Student: The target is hemolysin from Erwiniaceae: MDKVYYLNKLRNCPSTDILDIVTSYMRKKLPGDDLSSFEGAYDHRKAELIMNETYSEVPSEVWRLVC

The starting antibody Fv is: VH: QVELVQSGAEVKKPGESLKISCKGSGYNFTKVLIGWVRQAPGKGLEWMGIILLKDSKTRYSPSFQGQVTISADKSISTAYLQWSSLKASDTAMYYCARESVRRYSSWMDYWGQGTLVTVSS VL: DIALTQPASVSGSPGQSITISCTGTSSDIISSSYVSWYQQHPGKAPKLMIYEDSKRPSGVSNRFSGSKSGNTASLTISGLQAEDEADYYCSSWLRNHTIEVFGGGTKLTVL

Co-folded model of the target and the binder:
Amino acid sequence: MDKVYYLNKLRNCPSTDILDIVTSYMRKKLPGDDLSSFEGAYDHRKAELIMNETYSEVPSEVWRLVC
Amino acid sequence: QVELVQSGAEVKKPGESLKISCKGSGYNFTKVLIGWVRQAPGKGLEWMGIILLKDSKTRYSPSFQGQVTISADKSISTAYLQWSSLKASDTAMYYCARESVRRYSSWMDYWGQGTLVTVSS
Amino acid sequence: DIALTQPASVSGSPGQSITISCTGTSSDIISSSYVSWYQQHPGKAPKLMIYEDSKRPSGVSNRFSGSKSGNTASLTISGLQAEDEADYYCSSWLRNHTIEVFGGGTKLTVL
């Protein structure tokens, strides 16, 4: 599964606390080949929640403000 | 040509408030990140925090969280560093710098001239 | 306990090469983060010399080079000149990616 697949699932999370809980659970069941795409989606969704915005592509300057 | 111009030197007493400024020029600052750096007399550089001028989102060094306020007025391309109650230990040179960024890297490519803040009774 | 350690001072003669080290206090700090280097002459603002470990901004002499091996970053200055006498700081956007740290600084003396 690609990044967009996982990002769409993670967009149901309303907060970084919920995101961290949900992703900790999803990682336990994650196919090994999907790890890079999944972590990219996690990083993207975390940035959206911190900035309170939705992005098709996270702007470079936003990465400085998030982890 | 990018330029950051800071407000002039300040001499203050403990307990007084202060707000210093950093004005950018030379292009559109809608995506500009401004960092603040402290240098106590004879000491090294300390990163204090950063602001995105577009939406005033900030991050602070843990050492400075709650000690200062970083703010901005994007309409005049200006960032601010503010104390509500100065201490003698706030005596330092304060620099602003534009932070350039990629996903995993950040660096300060343009620096203001510095603002010397002296706090003494 | 996250810090970047630099030697307090280094010295060299004109025309020689010198290297300034920057080592993280935890074993993965430098190896997992990009490093920048800044030059500061007395009474002046810092100037960016190296970013992203080894890249030079426009207008910085190719006598300045950056490298990284393991948990140590290095700034090398070749063909040392009197005007290179300054303080040098490494910096990195560290582990959490929301904080930045400077090394303690290295005073370079040209003898």
């Amino acid at each position: 599964m690609d990044k967009v697949y996982y990002l769409n699932k993670l967009r149901n999370c309303p907060s970084t606390d919920i995101l961290d809980i949900v992703t900790s659970y999803m990682r336990k069941k994650l196919p090994g080949d999907d790890l890079s795409s999944f972590e990219g989606a996690y990083d993207h969704r975390k940035a959206e929640l911190i900035m309170n915005e939705t992005y098709s592509e996270v702007p470079s300057e936003v990465w400085r403000l998030v982890c | 040509q990018v330029e950051l111009v800071q407000s002039g030197a300040e001499v203050k007493k403990p307990g007084e408030s202060l707000k210093i400024s950093c004005k950018g020029s030379g292009y559109n600052f809608t995506k500009v990140l401004i960092g603040w750096v402290r240098q106590a007399p004879g000491k090294g550089l300390e990163w204090m925090g950063i602001i995105l001028l577009k939406d005033s989102k900030t991050r602070y060094s843990p050492s400075f969280q709650g000690q200062v306020t970083i703010s901005a007025d994007k309409s005049i391309s200006t960032a601010y560093l503010q104390w509500s109650s100065l201490k003698a230990s706030d005596t330092a040179m304060y620099y602003c710098a534009r932070e350039s960024v990629r996903r995993y890297s950040s660096w300060m490519d343009y620096w203001g001239q510095g603002t010397l803040v002296t706090v003494s009774s | 306990d996250i810090a970047l350690t630099q030697p307090a001072s280094v010295s060299g003669s004109p025309g020689q090469s010198i290297t300034i080290s920057c080592t993280g206090t935890s074993s993965d700090i430098i190896s997992s983060s990009y490093v920048s280097w800044y030059q500061q002459h007395p009474g002046k603002a810092p100037k960016l010399m190296i970013y992203e470990d080894s890249k030079r901004p426009s207008g910085v002499s190719n006598r300045f080079s950056g490298s990284k091996s393991g948990n140590t970053a290095s700034l090398t200055i070749s063909g040392l000149q009197a005007e290179d006498e300054a303080d040098y700081y490494c910096s990195s956007w560290l582990r959490n990616h929301t904080i930045e740290v400077f090394g303690g600084g290295t005073k370079l003396t040209v003898l």

Tutor: All structures and effects on binding here are computed predictions, not laboratory measurements.

Student: Numbering each chain sequentially, with H: for heavy, L: for light and no prefix for the target, what do H:V101->Y and L:N96->W do?

Tutor: H:V101 rests against S60, E61 and R64, while L:N96 grazes V66 and C67. The pair is expected to reduce affinity. No reliable pose emerges, so crowding by the larger rings is only a guess.

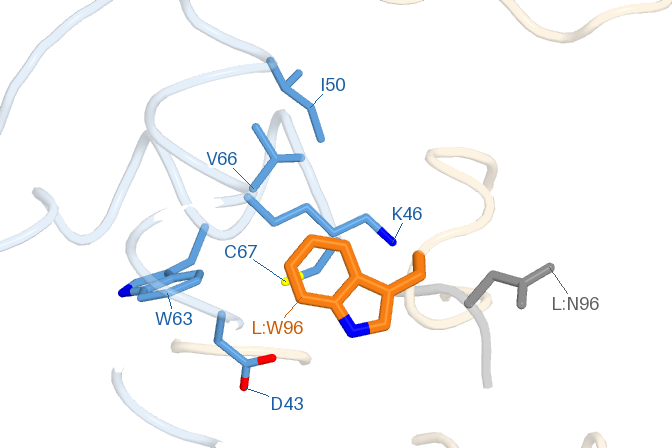
L:N96->W near D43, W63, V66 and C67, with the old side chain gray, the new one orange and target residues blue. The close-ups each come from a single predicted structure, whose polar contacts are dashed; only those that persist from model to model count as bonds in the text.

Student: What about H:I50->E with H:V101->Q?

Tutor: Both original residues touch R64, and the valine also meets S60 and E61. The predicted effect is negative. The pose is uncertain, but polar replacements may sacrifice nonpolar packing along the stem of R64.

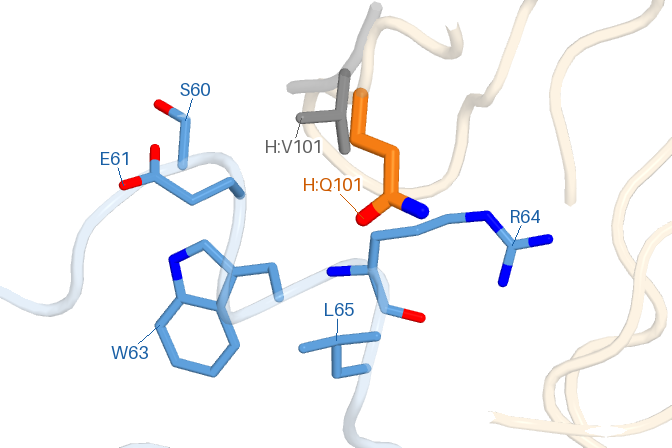
H:V101->Q, overlaid on the earlier pose, near S60, E61 and R64.

Student: And H:L33->E alone?

Tutor: The leucine lies against E61, R64 and L65. Replacing it is expected to reduce affinity. There is no dependable pose, though glutamate could be repelled by E61.

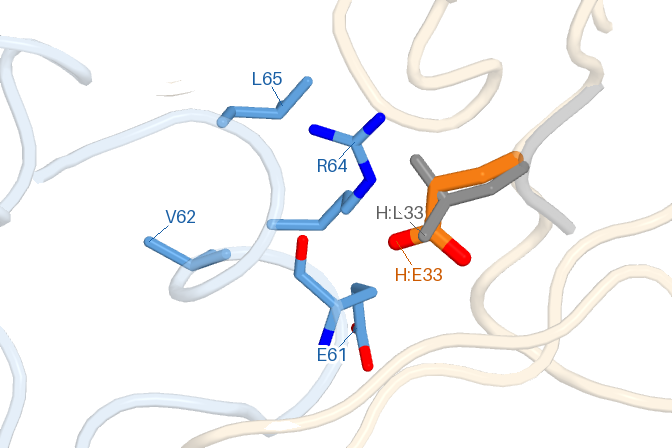
H:L33->E, overlaid on the earlier pose, near E61, R64 and L65.

Student: What does H:K57->F do?

Tutor: The lysine leans on M51. Predicted affinity is about unchanged, so the starting design stays. Phenylalanine reaches the target's I50 and L65 as well, but the wider contact brings no clear benefit.

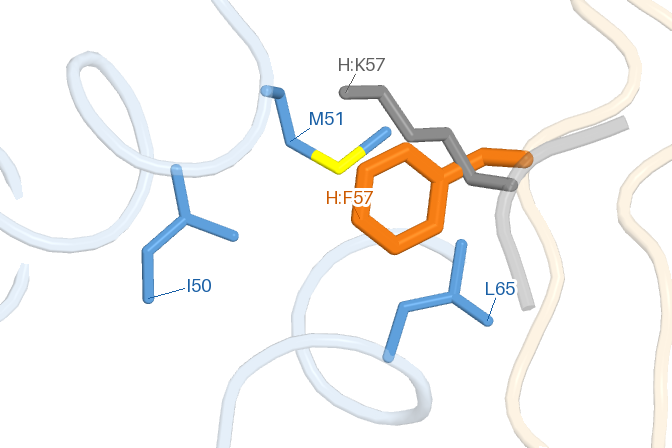
H:K57->F beside the target's I50, M51 and L65.

Student: How does H:R102->T fare?

Tutor: This CDR-H3 arginine only brushes W63. The predicted effect is strongly positive, making this variant the best design so far. Threonine just grazes S60, while L:W93 gains a hydrogen bond to the C67 backbone. Removing a long, charged, little-used side chain may let neighbouring loops settle.

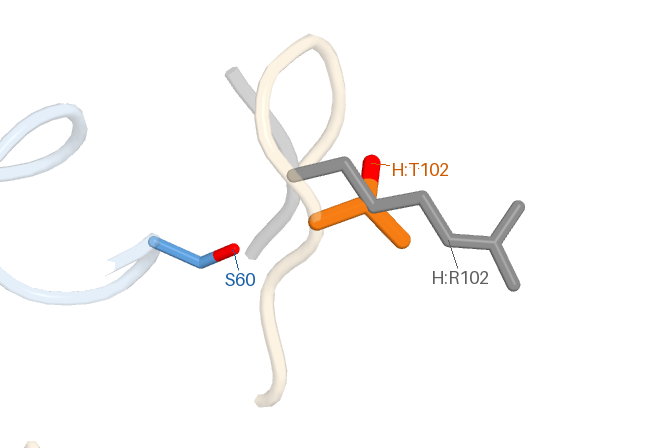
H:R102->T beside S60.

Student: From there, what about H:D55->N with L:H97->T?

Tutor: The aspartate skims M51, and the histidine has no consistent contact. The pair is expected to enhance affinity and is carried forward. H:N55 still skims M51, and L:T97 brushes C67. Hydrogen bonds form from H:R103 to the C67 backbone and from the L:T98 backbone to R64, while those from H:S106 to R64 and L:W93 to C67 disappear. Removing a negative charge near E53 may help, but neither substitution is isolated.

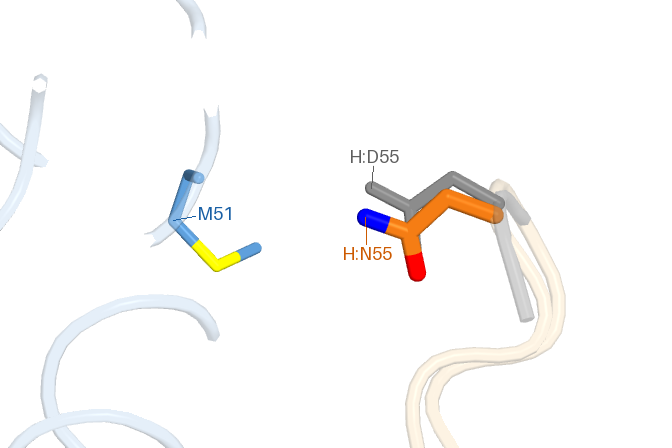
H:D55->N beside M51.

Student: What happens with H:R103->A and L:N96->Y?

Tutor: The arginine lies against W63 and bonds to the C67 backbone, while the asparagine grazes C67. This variant is expected to reduce affinity sharply. Alanine holds no steady contact and tyrosine still only grazes C67, so losing the arginine is the likelier cause.

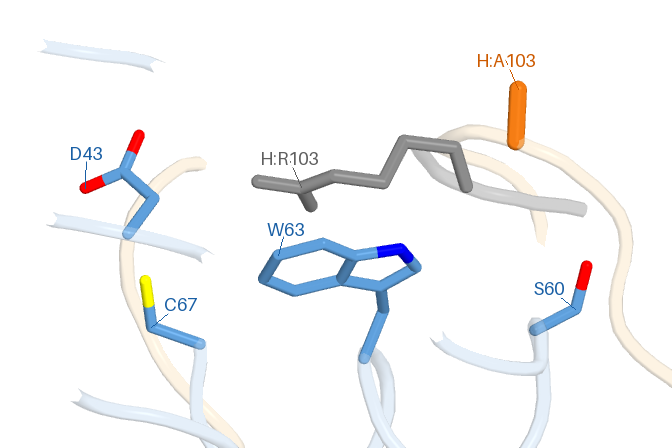
H:R103->A near D43, W63 and C67.

Student: And H:N55->W?

Tutor: The asparagine has only a light contact with M51. The predicted effect is strongly negative. Tryptophan meets M51, E53, Y55 and V62 and hydrogen-bonds to E53. Despite other gains, H:K31 leaves E61, and H:R59 and H:R103 lose their bonds to the target backbone. The ring may gain its contacts by displacing more useful ones.

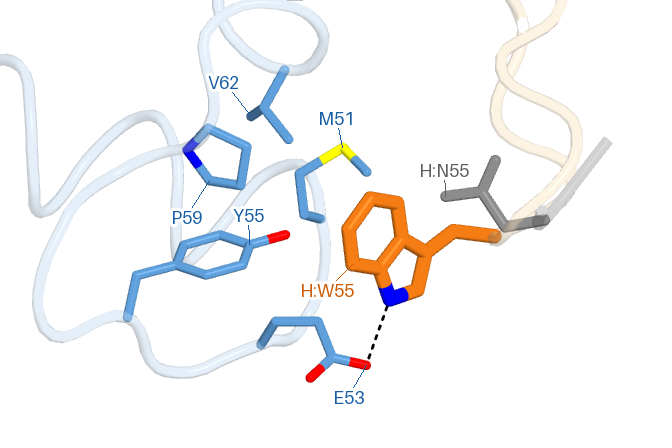
H:N55->W among M51, E53, Y55 and V62.

Student: What of H:N55->Y with L:W93->Y?

Tutor: H:N55 skims M51, and L:W93 sits against W63 and R64. Together the substitutions are expected to reduce affinity. H:Y55 touches M51 and E53 and bonds to the target's Y55, but L:Y93 has no stable contact, and H:R103 trades its C67 bond for a D43 salt bridge. Either substitution could be responsible.

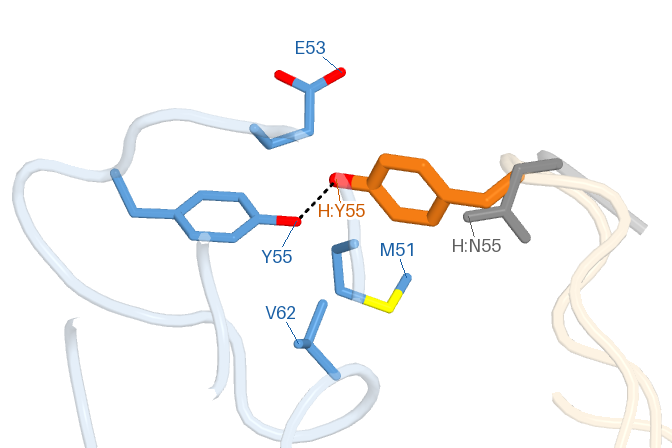
H:N55->Y near the target's M51, E53 and Y55.

Student: How about H:K57->M with L:E100->Y?

Tutor: The lysine touches M51, and the glutamate forms a salt bridge with R64. The predicted effect is positive, and this becomes the best design so far. Methionine spans M51 and L65, while tyrosine scarcely reaches R64, which still pairs with H:E99. Methionine plausibly suits that hydrophobic patch, but phenylalanine there is neutral, so the credit cannot be assigned.

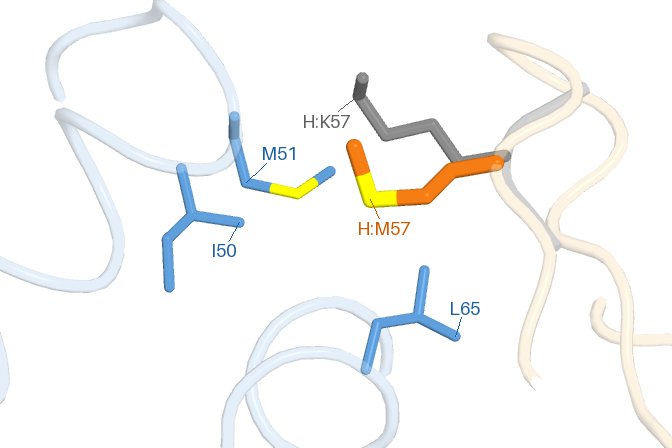
H:K57->M beside the target's I50, M51 and L65.

Student: What does H:R59->H change?

Tutor: The arginine rests on L65 and hydrogen-bonds to its backbone. Histidine is expected to reduce affinity. It keeps both interactions, so the contacts do not explain the loss.

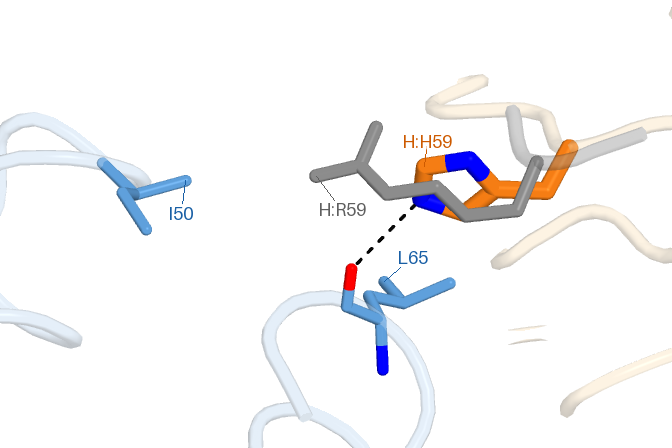
H:R59->H beside the target's I50 and L65.

Student: And H:I50->Q with H:M57->V?

Tutor: H:I50 meets R64, and H:M57 covers M51 and L65. The predicted effect is strongly negative, with no trustworthy pose. Glutamine may spoil nonpolar packing, and valine may lack methionine's reach.

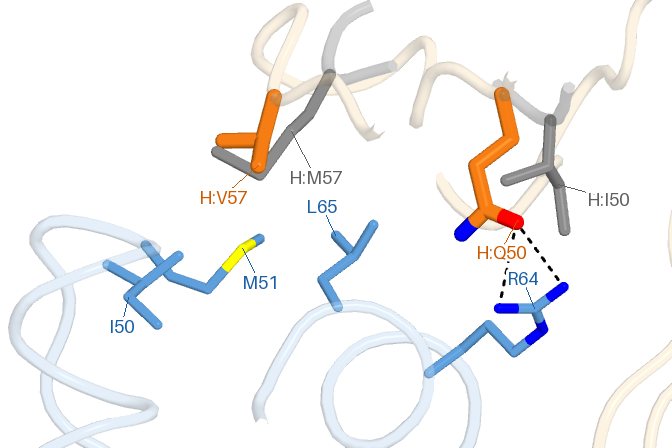
H:M57->V and H:I50->Q near M51, R64 and L65.

Student: What about H:I50->W with L:N96->F?

Tutor: The isoleucine touches R64, and the asparagine brushes C67. This pair is expected to reduce affinity greatly. Both rings keep those contacts, but H:R103 loses its C67 bond. Added bulk at either site may shift the fit.

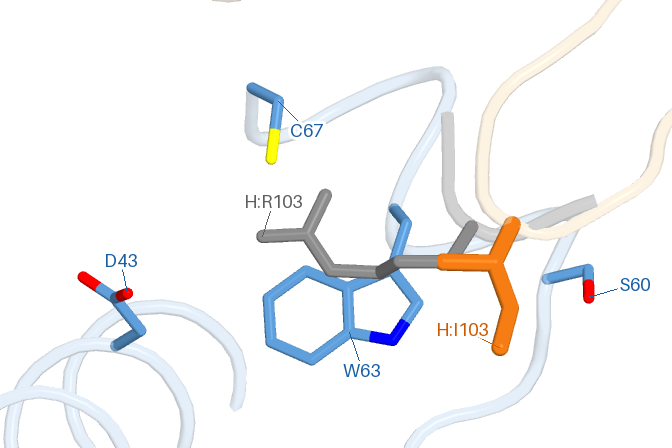
H:R103->I near D43, W63 and C67.

Student: How does H:R103->I compare with the best design so far?

Tutor: The arginine contacts W63 and bonds to the C67 backbone. The predicted effect is negative. Isoleucine preserves the W63 contact, but its side chain cannot donate a hydrogen bond, which probably accounts for the cost.

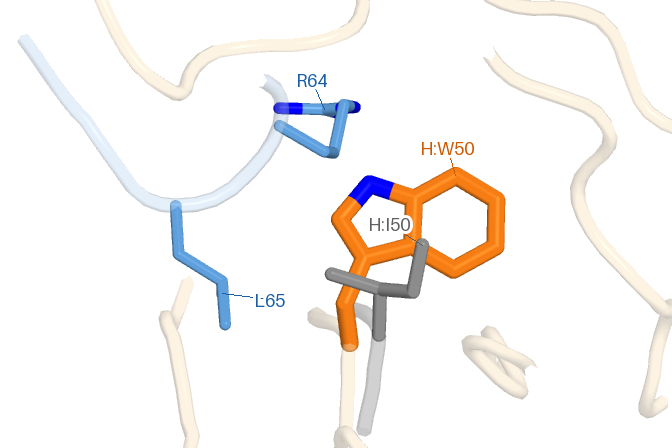
H:I50->W beside R64 and L65.

Student: What follows from H:L52->M?

Tutor: The leucine sits against E61 and L65. Predicted affinity hardly moves, so leucine stays. Methionine adds M51 and V62, while H:L33 loses L65, and these changes may cancel.

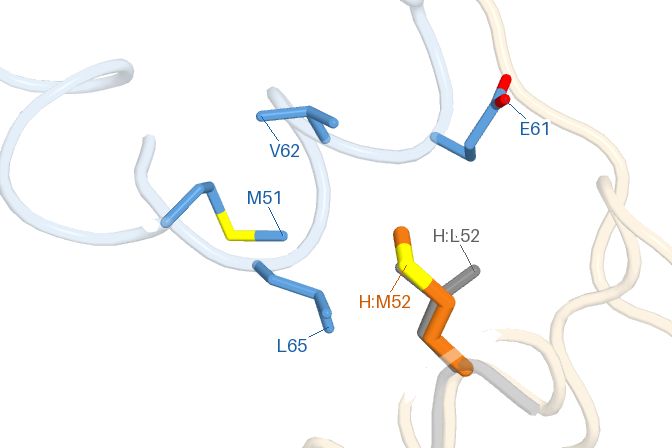
H:L52->M among M51, E61, V62 and L65.

Student: And L:W93->F with L:T98->R?

Tutor: The tryptophan covers W63 and R64. The threonine touches L65 and bonds to R64 through its own backbone. The predicted effect is strongly negative. Phenylalanine keeps only R64, and although arginine adds bonds to the W63 and V66 backbones, H:R103 loses its C67 bond and H:R59 comes near R64. Lost packing and charge repulsion may both contribute.

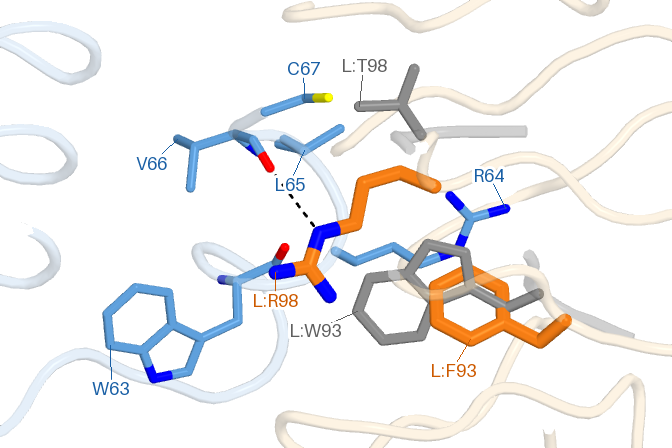
L:T98->R and L:W93->F near W63, R64, L65 and V66.

Student: What do H:L33->Y and H:T102->I do?

Tutor: The leucine contacts E61, R64 and L65, and the threonine grazes S60. They are expected to reduce affinity markedly when replaced this way. Tyrosine keeps those partners and bonds to the E61 backbone, while isoleucine makes no lasting contact. H:L52 loses E61, H:V101 loses S60 and H:R103 loses its C67 bond, suggesting that extra bulk pries the surfaces apart.

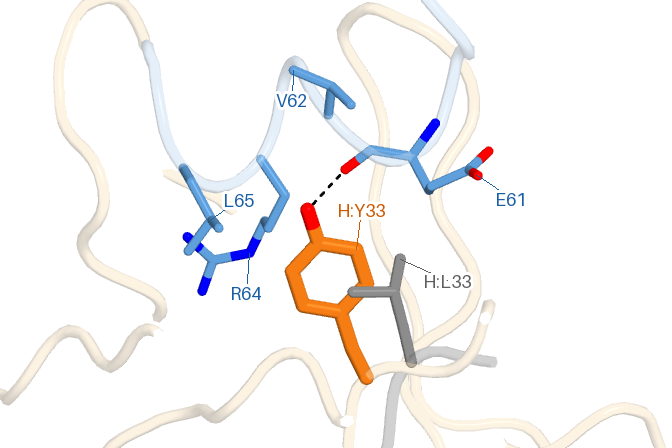
H:L33->Y near E61, R64 and L65.

Student: What about H:R103->Y?

Tutor: Arginine here engages both W63 and the C67 backbone. The predicted effect is negative. Tyrosine merely brushes W63, perhaps because a rigid ring cannot follow arginine's path.

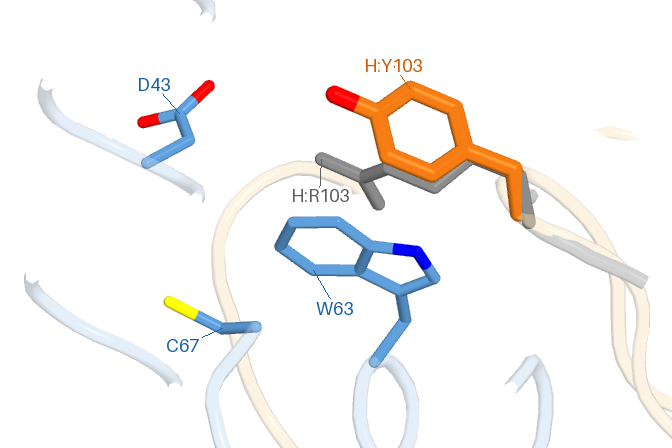
H:R103->Y near D43, W63 and C67.

Student: Which design is best overall?

Tutor: The one carrying H:D55->N, H:K57->M, H:R102->T, L:H97->T and L:E100->Y, with predicted affinity far above the start: VH: QVELVQSGAEVKKPGESLKISCKGSGYNFTKVLIGWVRQAPGKGLEWMGIILLKNSMTRYSPSFQGQVTISADKSISTAYLQWSSLKASDTAMYYCARESVTRYSSWMDYWGQGTLVTVSS VL: DIALTQPASVSGSPGQSITISCTGTSSDIISSSYVSWYQQHPGKAPKLMIYEDSKRPSGVSNRFSGSKSGNTASLTISGLQAEDEADYYCSSWLRNTTIYVFGGGTKLTVL

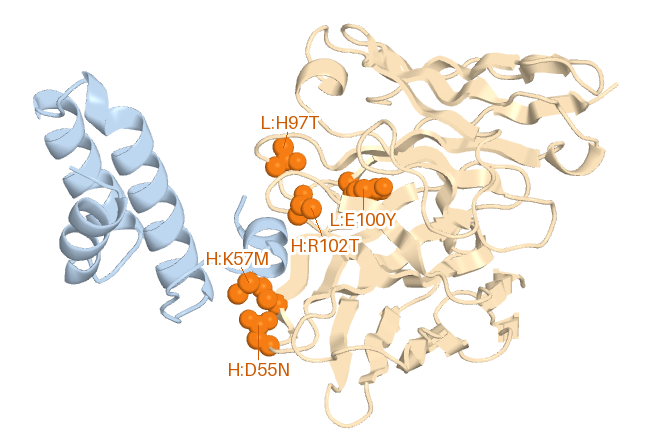
The final complex, with the target pale blue, the binder pale orange and the changed side chains as orange spheres.

Student: What does this target want from a binder?

Tutor: The predictions favor a close fit around the helical stretch from S60 to L65, using medium-sized hydrophobic side chains at H:33, H:50, H:52 and H:101. Around R64, they retain the H:E99 salt bridge, the L:T98 backbone bond and L:W93, which also covers W63. They prefer arginine at H:59 and H:103, bonding to the L65 and C67 backbones.

At the edges they favor threonine over arginine at H:102 and, as pairs, H:N55 with L:T97 and H:M57 with L:Y100. They argue against large rings at H:55 and polar or bulky replacements at H:33, H:50 and H:101, though much of that evidence comes from paired substitutions. Extra contacts are not expected to help when they displace existing ones.